The target is a DUF982 domain-containing protein from an unclassified Mesorhizobium, and the sequence shown may be one domain of it: MTPAIEKTTLGAIVGIGLQMPDGSPVRLVDAAKVCWVVWPACIDDQAAVYLNEAEALYDLDRQIERETE
The binder is a nanobody, whose starting sequence is: DVQLVESGGGLVQAGGSLRVSCAASGRTSSILSMGWFRQAPGKEREFVAAIRLYTGRTYYADSVKGRFTISRDSAKNTVYLQMNSLKPEDTAVYYCAAASIYSPGDVRDPDDYDYWGQGTQVTVSS

Co-folded model of the target and the binder:
Amino acid sequence: MTPAIEKTTLGAIVGIGLQMPDGSPVRLVDAAKVCWVVWPACIDDQAAVYLNEAEALYDLDRQIERETE
Amino acid sequence: DVQLVESGGGLVQAGGSLRVSCAASGRTSSILSMGWFRQAPGKEREFVAAIRLYTGRTYYADSVKGRFTISRDSAKNTVYLQMNSLKPEDTAVYYCAAASIYSPGDVRDPDDYDYWGQGTQVTVSS
Repeated sequence: MTPAIEKTTLGAIVGIGLQMPDGSPVRLVDAAKVCWVVWPACIDDQAAVYLNEAEALYDLDRQIERETE
Repeated sequence: DVQLVESGGGLVQAGGSLRVSCAASGRTSSILSMGWFRQAPGKEREFVAAIRLYTGRTYYADSVKGRFTISRDSAKNTVYLQMNSLKPEDTAVYYCAAASIYSPGDVRDPDDYDYWGQGTQVTVSS
């Protein structure tokens, strides 16, 4: 179980039960916008959604650091 | 799609200092960490130092702690290894390596690195 990153769309994350980074619902007009999901190593932990790739990569790098320390 | 080029190796007397550099080019946005490994004749390749490019966390082998410092430039495309208080035991070919989002793992494990440079020779004379 390794942390992972997925590039997808806001419309797709609704289908798997995720929300906007601020917790608000995804609006239909935004469904095609790109986002990044960072999947945690522990299945019980919540995945994080980012609208900026660098922020997602920072989170991914931090999570890998914790798993390999 | 990522190329690593080491530079700065050479001959130095024991107690001296040397700085080696590794420049990454190509598709560098997928690189999460960079590290230095070394291999002396007749020995296995060993971990020296690594840095996670987004968090900035650094890692060192016990044999180099306090003597070597890994750092990166602000663009995160070049990493440096400052080697102080050099010993003859530090003589080796020094390799730069990079790990991508496709091989997230332990920065100390060479099998977790996707890209490798061709190496630069460091020779420490007594």

Residues are numbered sequentially along each chain, not by an antibody scheme. The site lies mainly on a target helix, where Ala54, Leu57, Tyr58, Leu60, Asp61, Arg62, Ile64, Glu65 and Thr68 take part, with Glu69 just beyond it and Thr2 and Ile5 nearby. It combines a greasy surface with several acidic side chains. None of these nanobodies has been made or assayed; every structure and every effect on binding is a computed prediction. The modelling finds no reliable placement for the starting design, so its contacts are unknown. Each trial is compared with the incumbent, the best design so far.

In trial 1, if Thr55Ile+Asp112Asn is made, the binder is predicted to bind the target better. Position 55 is in CDR2 and position 112 in CDR3. Ile55 now packs against target Tyr58, Asp61, Arg62 and Glu65, and its backbone hydrogen-bonds to Asp61. Asn112 has no lasting contact. A greasier side chain at 55 plausibly suits this surface, but the pair is not separated here. Both substitutions are carried forward.

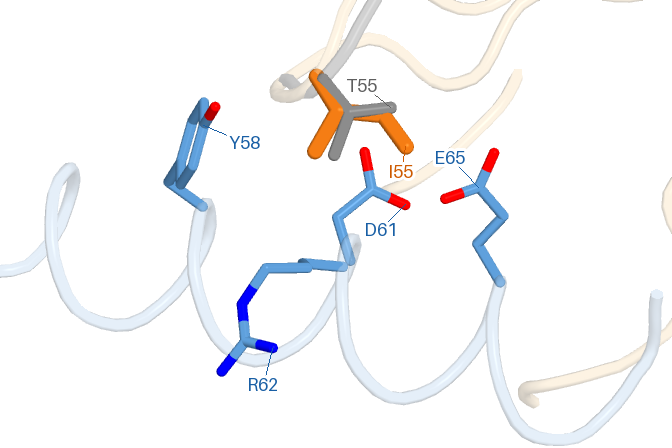
Close-up of Thr55Ile, with the old side chain in gray, the new one in orange and target residues Tyr58, Asp61, Arg62 and Glu65 in blue. Throughout, dashed lines are the polar contacts of just the one model drawn; the text counts only contacts that most of the models share.

Here is the call for trial 2, Ser29Asn in CDR1: predicted binding is flat. Ser29 sits only marginally near target Glu53 and Leu57, whereas Asn29 forms a hydrogen bond to Glu53. One polar contact here may simply add too little to matter. The incumbent stays.

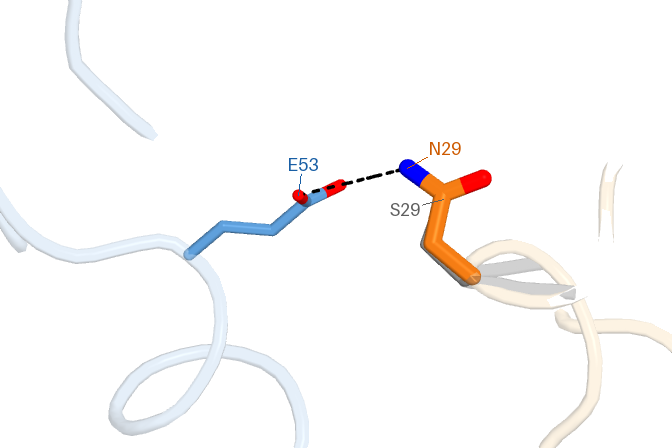
Close-up of Ser29Asn beside target Glu53.

Trial 3 is Asp106Asn, in CDR3. Of the two, the incumbent and the Asp106Asn variant, the predicted better binder of the target is the variant. Asp106 grazes target Thr68. Asn106 uses its side chain to hydrogen-bond to the backbone of Thr68 and also bonds to Glu69. Nearby, Arg52 now packs on Glu69 and the backbone of Val107 hydrogen-bonds to it, while Leu32 gives up its contact with Leu57. Removing a negative charge beside acidic Glu69 likely helps. Asn106 joins the incumbent.

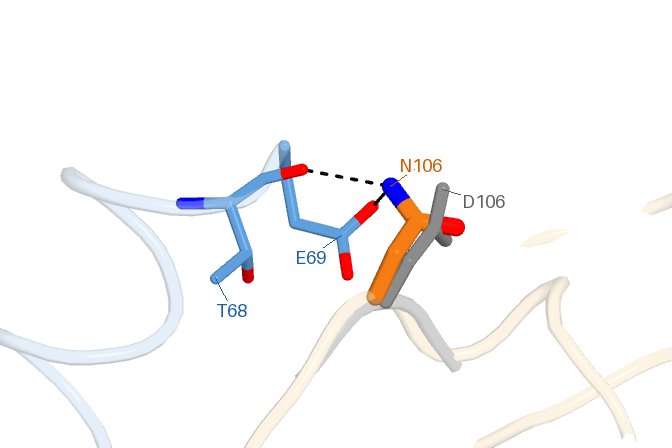
Close-up of Asp106Asn, with target Thr68 and Glu69.

Trial 4 combines Leu32Tyr+Tyr54Phe+Asn106Ser, in CDR1, CDR2 and CDR3 respectively. The predicted consequence is strongly weakened binding. In the incumbent, Leu32 packs on target Leu60; Tyr54 packs on Leu57, Tyr58 and Asp61, with a backbone hydrogen bond to Asp61; and Asn106 bonds to Thr68 and Glu69. The variant has no dependable pose, so its new contacts cannot be read. Ser106 is shorter than Asn and may lose those bonds, but the three changes cannot be told apart. None is kept.

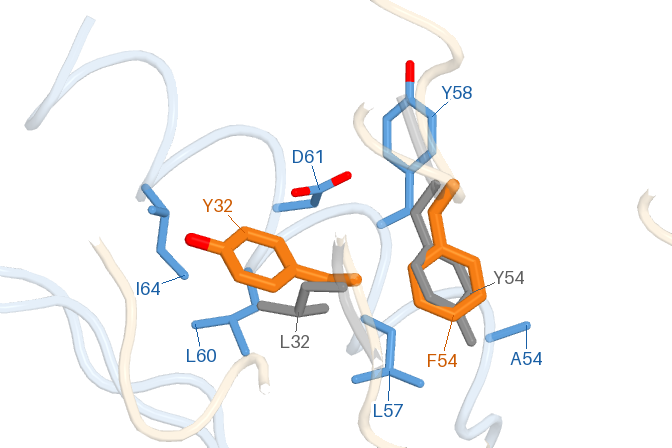
Close-up of Tyr54Phe and Leu32Tyr, laid onto the earlier pose, with target Ala54, Leu57, Tyr58, Leu60, Asp61 and Ile64.

In trial 5, the binder bearing Arg52Leu+Ile55Ser+Asn106Leu is predicted to underperform the incumbent by a wide margin. Arg52, in CDR2, forms salt bridges with target Asp61 and Glu69, packs on both and on Glu65, and hydrogen-bonds to Thr68. Ile55 supplies greasy packing, and Asn106 its polar bonds. The model does not settle on a placement for the variant. Replacing Arg52 with a neutral side chain removes the charge that pairs with the acids, a likely part of the loss, though the shares of the three are unknown. The incumbent is unchanged.

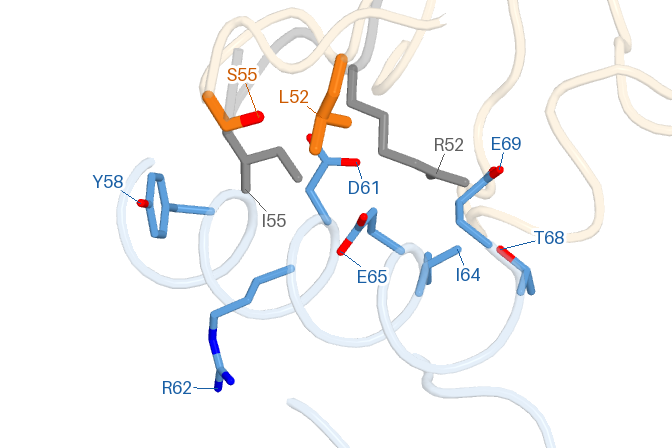
Close-up of Arg52Leu and Ile55Ser, laid onto the earlier pose, with target Tyr58, Asp61, Arg62, Ile64, Glu65, Thr68 and Glu69.

Trial 6, Tyr59Gln in CDR2, is worth a look because it is predicted not to move binding to the target. Tyr59 packs on target Glu69; Gln59 hydrogen-bonds to it instead. Arg52 loses its packing on Glu69, and Asn106 its bond there. The new polar contact probably offsets what is lost around the same residue. The substitution is not carried forward.

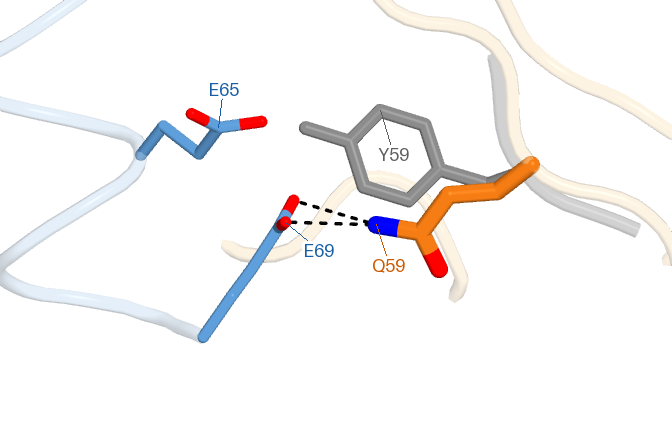
Close-up of Tyr59Gln, with target Glu65 and Glu69.

In trial 7, if Ile55Val is made, the binder is expected to bind the target worse. Val55 still packs on target Tyr58, Asp61 and Arg62 and keeps the backbone hydrogen bond to Asp61, but no longer packs on Glu65. Tyr59 gains hydrogen bonds to Glu65 and Glu69, while Arg52, Asn106 and Val107 lose contacts with Glu69. Val is slightly smaller than Ile, which may leave this contact underfilled. Ile55 remains.

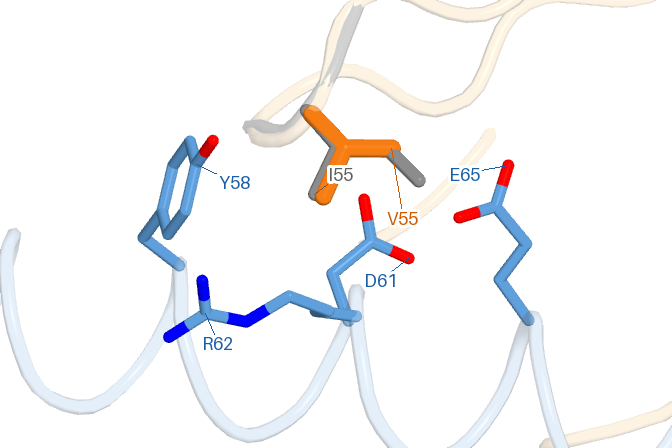
Close-up of Ile55Val, with target Tyr58, Asp61, Arg62 and Glu65.

Here is the call for trial 8, Gly56Arg in CDR2: predicted binding is flat. Neither Gly56 nor Arg56 holds a lasting contact with the target, which is consistent with the absence of any effect. Gly56 stays in the incumbent.

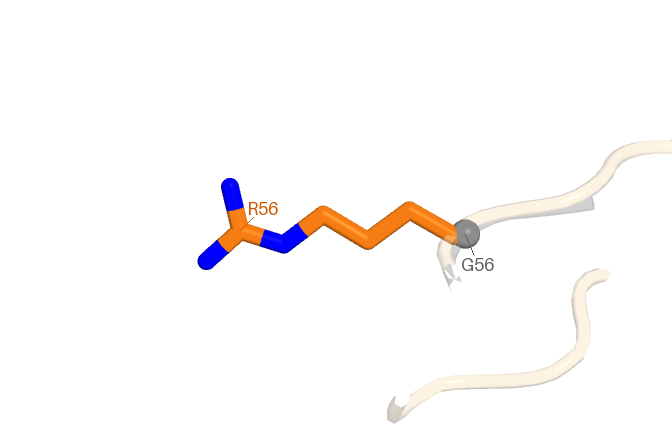
Close-up of Gly56Arg, with no target residue near enough to be drawn.

Trial 9 is Leu32Val+Arg52Lys+Ile101Leu. Of the two, the incumbent and this variant, the better binder is predicted to be the incumbent, by a large margin. Leu32 packs on target Leu60; Arg52 pairs with Asp61 and Glu69; Ile101, in CDR3, packs on Ile5 and Leu60. No trustworthy pose emerges for the variant. Each replacement keeps the general character of the side chain but alters its shape, so fit may matter here as well as chemistry. Which change does the harm is not resolved, and all three are dropped.

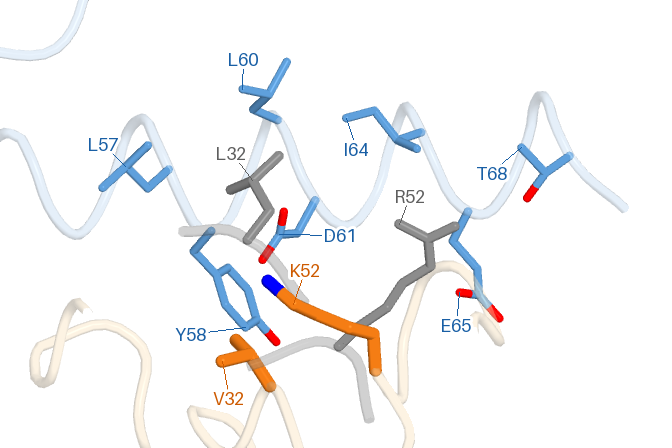
Close-up of Arg52Lys and Leu32Val, laid onto the earlier pose, with target Leu57, Tyr58, Leu60, Asp61, Ile64, Glu65 and Thr68.

Trial 10 joins Gly56Arg+Tyr59Gln+Ala99Gln, the last in CDR3. The predicted consequence is strengthened binding. Gln59 hydrogen-bonds to and packs on target Glu69, while Arg56 and Gln99 have no lasting contact. Elsewhere, Leu32 gains packing on Asp61, and Ile101 trades Leu60 for Leu57; Arg52 loses packing on Glu69, and Pro104 on Thr2. Since Gly56Arg and Tyr59Gln are each neutral alone, the gain comes from Ala99Gln or from the combination, and the contacts do not say which. All three enter the incumbent.

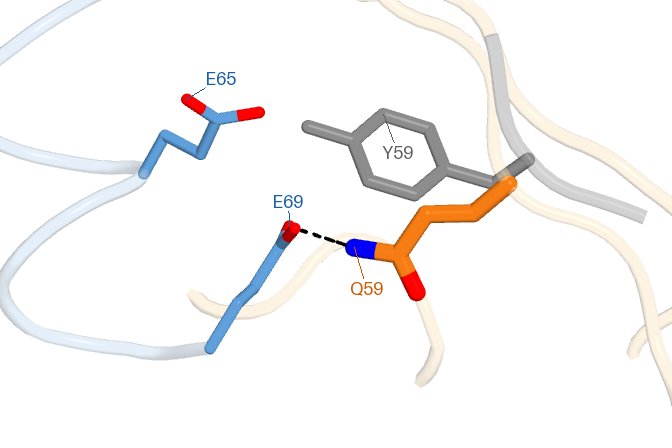
Close-up of Tyr59Gln, with target Glu65 and Glu69.

In trial 11, the binder bearing Asp114Ala, in CDR3, is predicted to outperform the incumbent. Neither Asp114 nor Ala114 touches the target steadily, and the one recorded change is that Arg52 loses a hydrogen bond to Thr68. The contacts therefore do not explain the gain. Removing a negative charge from a binder that faces an acidic site is a possible reason. Ala114 is carried forward.

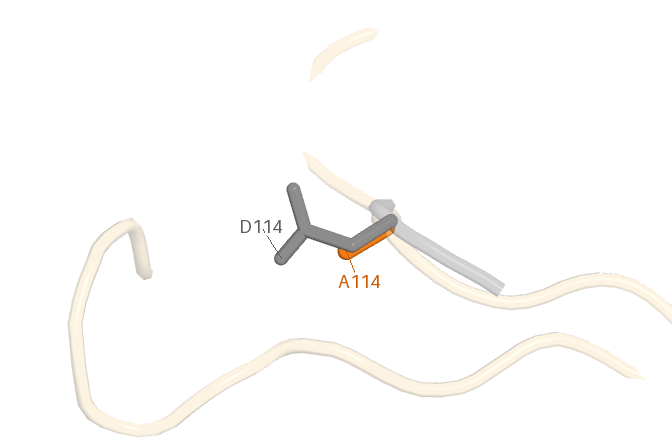
Close-up of Asp114Ala, with no target residue near enough to be drawn.

Trial 12, Ile55Phe, is worth a look because it is predicted to impair binding to the target severely. Phe55 packs on the same target residues as Ile55, namely Tyr58, Asp61, Arg62 and Glu65, and keeps the backbone hydrogen bond to Asp61. Arg52 even gains a salt bridge with Glu65, and the backbone of Leu53 a hydrogen bond to Asp61, while Tyr54 loses packing on Asp61. The contact list alone does not account for so large a drop; the bulkier aromatic ring may fit poorly. Ile55 stays.

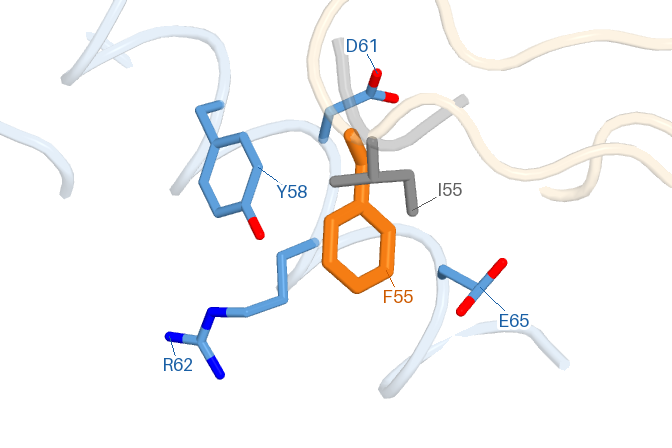
Close-up of Ile55Phe, with target Tyr58, Asp61, Arg62 and Glu65.

In trial 13, if Ile55Ala is made, the binder is predicted to bind the target far worse. Ala55 keeps the backbone hydrogen bond to Asp61 and packs on Asp61 and Arg62, but loses target Tyr58 and Glu65. The small side chain probably offers too little greasy surface. The incumbent is unchanged.

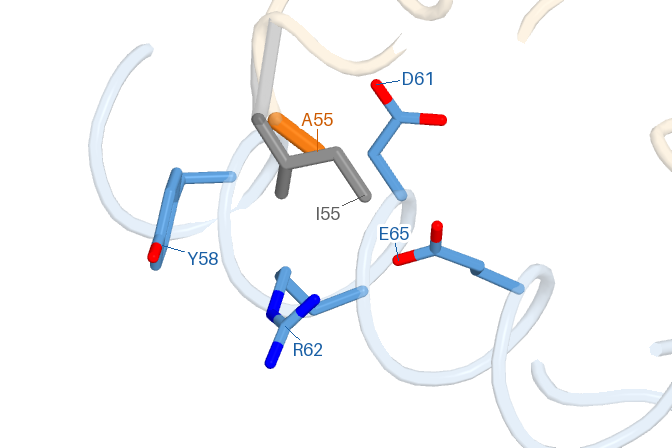
Close-up of Ile55Ala, with target Tyr58, Asp61, Arg62 and Glu65.

Here is the call for trial 14, Ile55Thr+Gln99Arg+Asn106Asp: predicted binding is sharply down. Thr55 packs only on target Tyr58 and Arg62 and loses the backbone bond to Asp61. Arg99 gains a salt bridge with Asp61. Asp106 merely grazes Thr68, where Asn106 bonds through both backbone and side chain. Tyr54 also loses its contacts with Asp61, though it gains Ala54, and Leu32 and Ile101 shift among the target's leucines. The new salt bridge evidently does not make up for the other losses, whose shares are unknown. None of the three is kept.

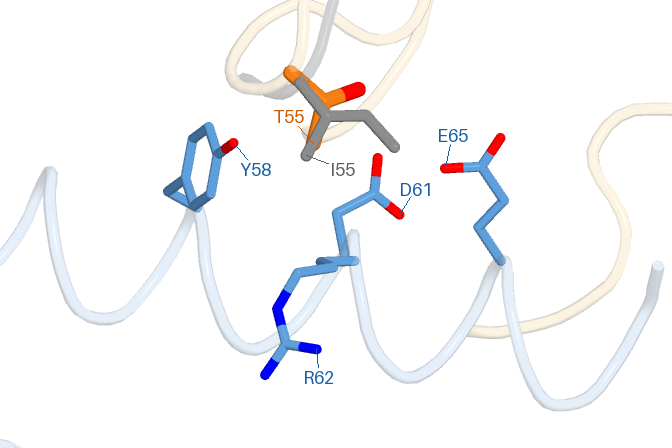
Close-up of Ile55Thr, with target Tyr58, Asp61, Arg62 and Glu65.

Trial 15 is Tyr54His. Of the two, the incumbent and the Tyr54His variant, the better binder is predicted to be the incumbent, by far. Tyr54 packs on target Leu57, Tyr58 and Asp61, and its backbone hydrogen-bonds to Asp61. With His54 the predicted complex is too uncertain to read. His is smaller and more polar than Tyr, which probably suits this partly greasy patch less well. Tyr54 remains.

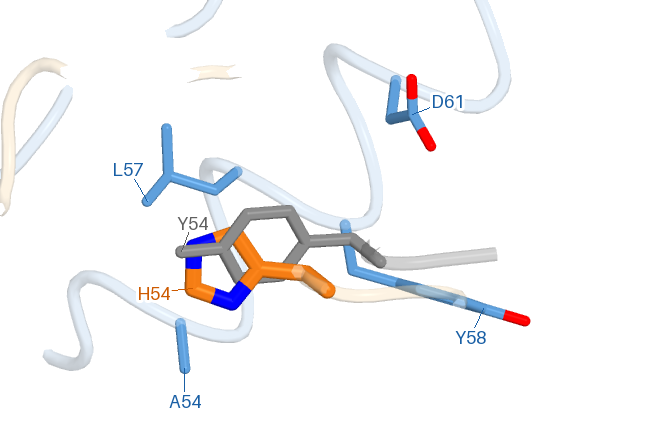
Close-up of Tyr54His, laid onto the earlier pose, with target Ala54, Leu57, Tyr58 and Asp61.

Trial 16 is Gly105Tyr, in CDR3. The predicted consequence is severely weakened binding. Gly105 lies close to target Ile64, Thr68 and Glu69 with only slight contact, and the Tyr105 variant has no pose to rely on. A large side chain probably has no room at this spot. Gly105 stays.

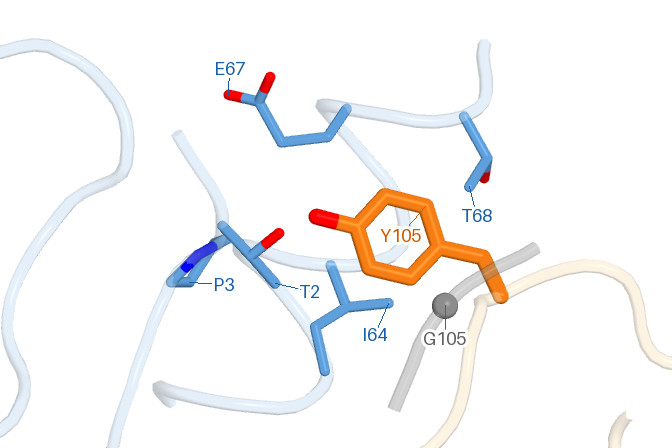
Close-up of Gly105Tyr, laid onto the earlier pose, with target Thr2, Pro3, Ile64, Glu67 and Thr68.

In trial 17, the binder bearing Ser33Ala+Ile101Ser+Pro104Ser is predicted to underperform the incumbent heavily. Ser33, in CDR1, has a marginal contact with target Asp61 that Ala33 lacks. Ile101 packs on Ile5 and Leu57, while Ser101 only skims them and Leu60. Ser104 still packs on Ile64, as Pro104 does, and Leu32 gains Leu57. Swapping greasy Ile101 for a small polar residue is the likeliest source of harm, but the trial does not isolate it. All three are dropped.

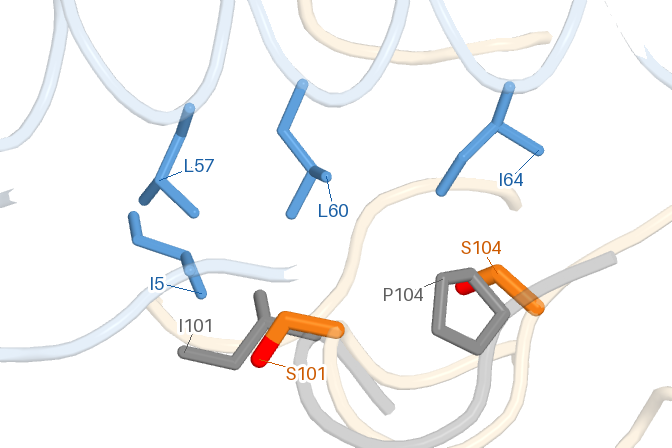
Close-up of Ile101Ser and Pro104Ser, with target Ile5, Leu57, Leu60 and Ile64.

Trial 18, Pro104Tyr+Gly105Leu+Asn106Arg, is worth a look because it is predicted to impair binding to the target badly. Pro104 packs on target Ile64, Gly105 sits close by, and Asn106 bonds to Thr68 through backbone and side chain. The variant's placement is unresolved. Three larger side chains in a row probably crowd this tight stretch, though no single one can be blamed. The incumbent stands.

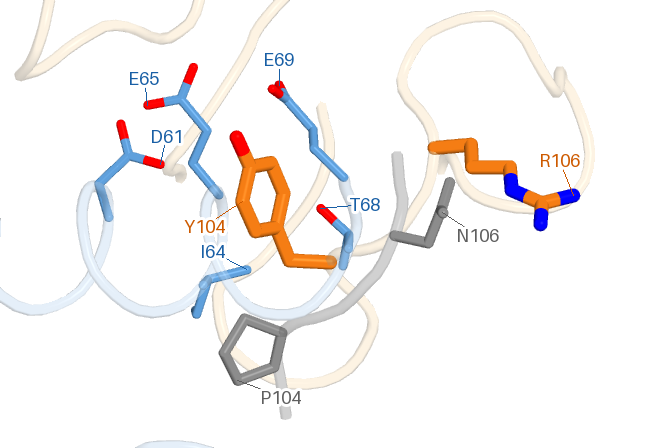
Close-up of Pro104Tyr and Asn106Arg, laid onto the earlier pose, with target Asp61, Ile64, Glu65, Thr68 and Glu69.

The overall best is the trial 11 design, predicted to bind far better than the start and carrying Thr55Ile, Asp106Asn, Asp112Asn, Gly56Arg, Tyr59Gln, Ala99Gln and Asp114Ala: DVQLVESGGGLVQAGGSLRVSCAASGRTSSILSMGWFRQAPGKEREFVAAIRLYIRRTQYADSVKGRFTISRDSAKNTVYLQMNSLKPEDTAVYYCAAQSIYSPGNVRDPDNYAYWGQGTQVTVSS

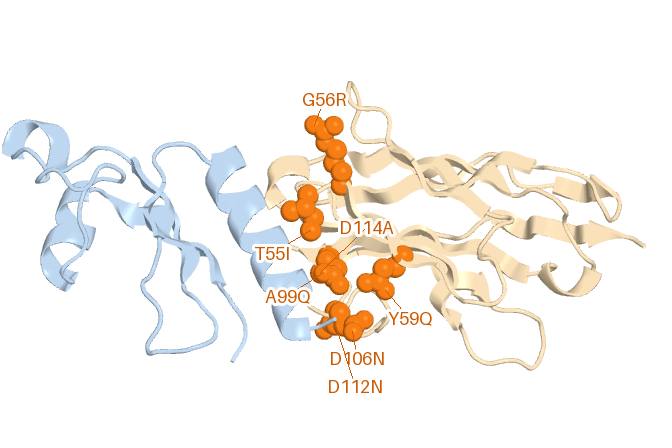
The whole final complex, with the target in pale blue, the binder in pale orange and the side chains that differ from the start as orange spheres.

For this target, the predictions favor a CDR2 that grips the helix around Asp61. Position 55 wants Ile: Val is worse, Ala and Phe are far worse, and Thr and Ser appear only in losing combinations. Position 54 wants Tyr; His fails alone, and Phe fails in company. Arg52 answers Asp61 and Glu69 with positive charge, and Arg57, never varied, pairs with Glu65. Leu and Lys at 52 both lose, but only alongside other changes.

In CDR3, position 106 favors Asn, a neutral polar residue that bonds to Thr68. Asp is worse in a direct comparison, while Ser, Leu and Arg are tested only in groups. Position 105 favors Gly, and bulk there is best avoided. Greasy side chains at 32 and 101 meet the target's Leu57, Leu60 and Ile5, and Pro104 meets Ile64, though the evidence for all three comes from combined substitutions.

Positions 29, 56 and 59 tolerate the single changes tried. Negative charge on the binder looks unhelpful near this acidic site: replacing Asp106 or Asp114 helps, and replacing Asp112 accompanies a gain, although neither 112 nor 114 has a contact that explains it.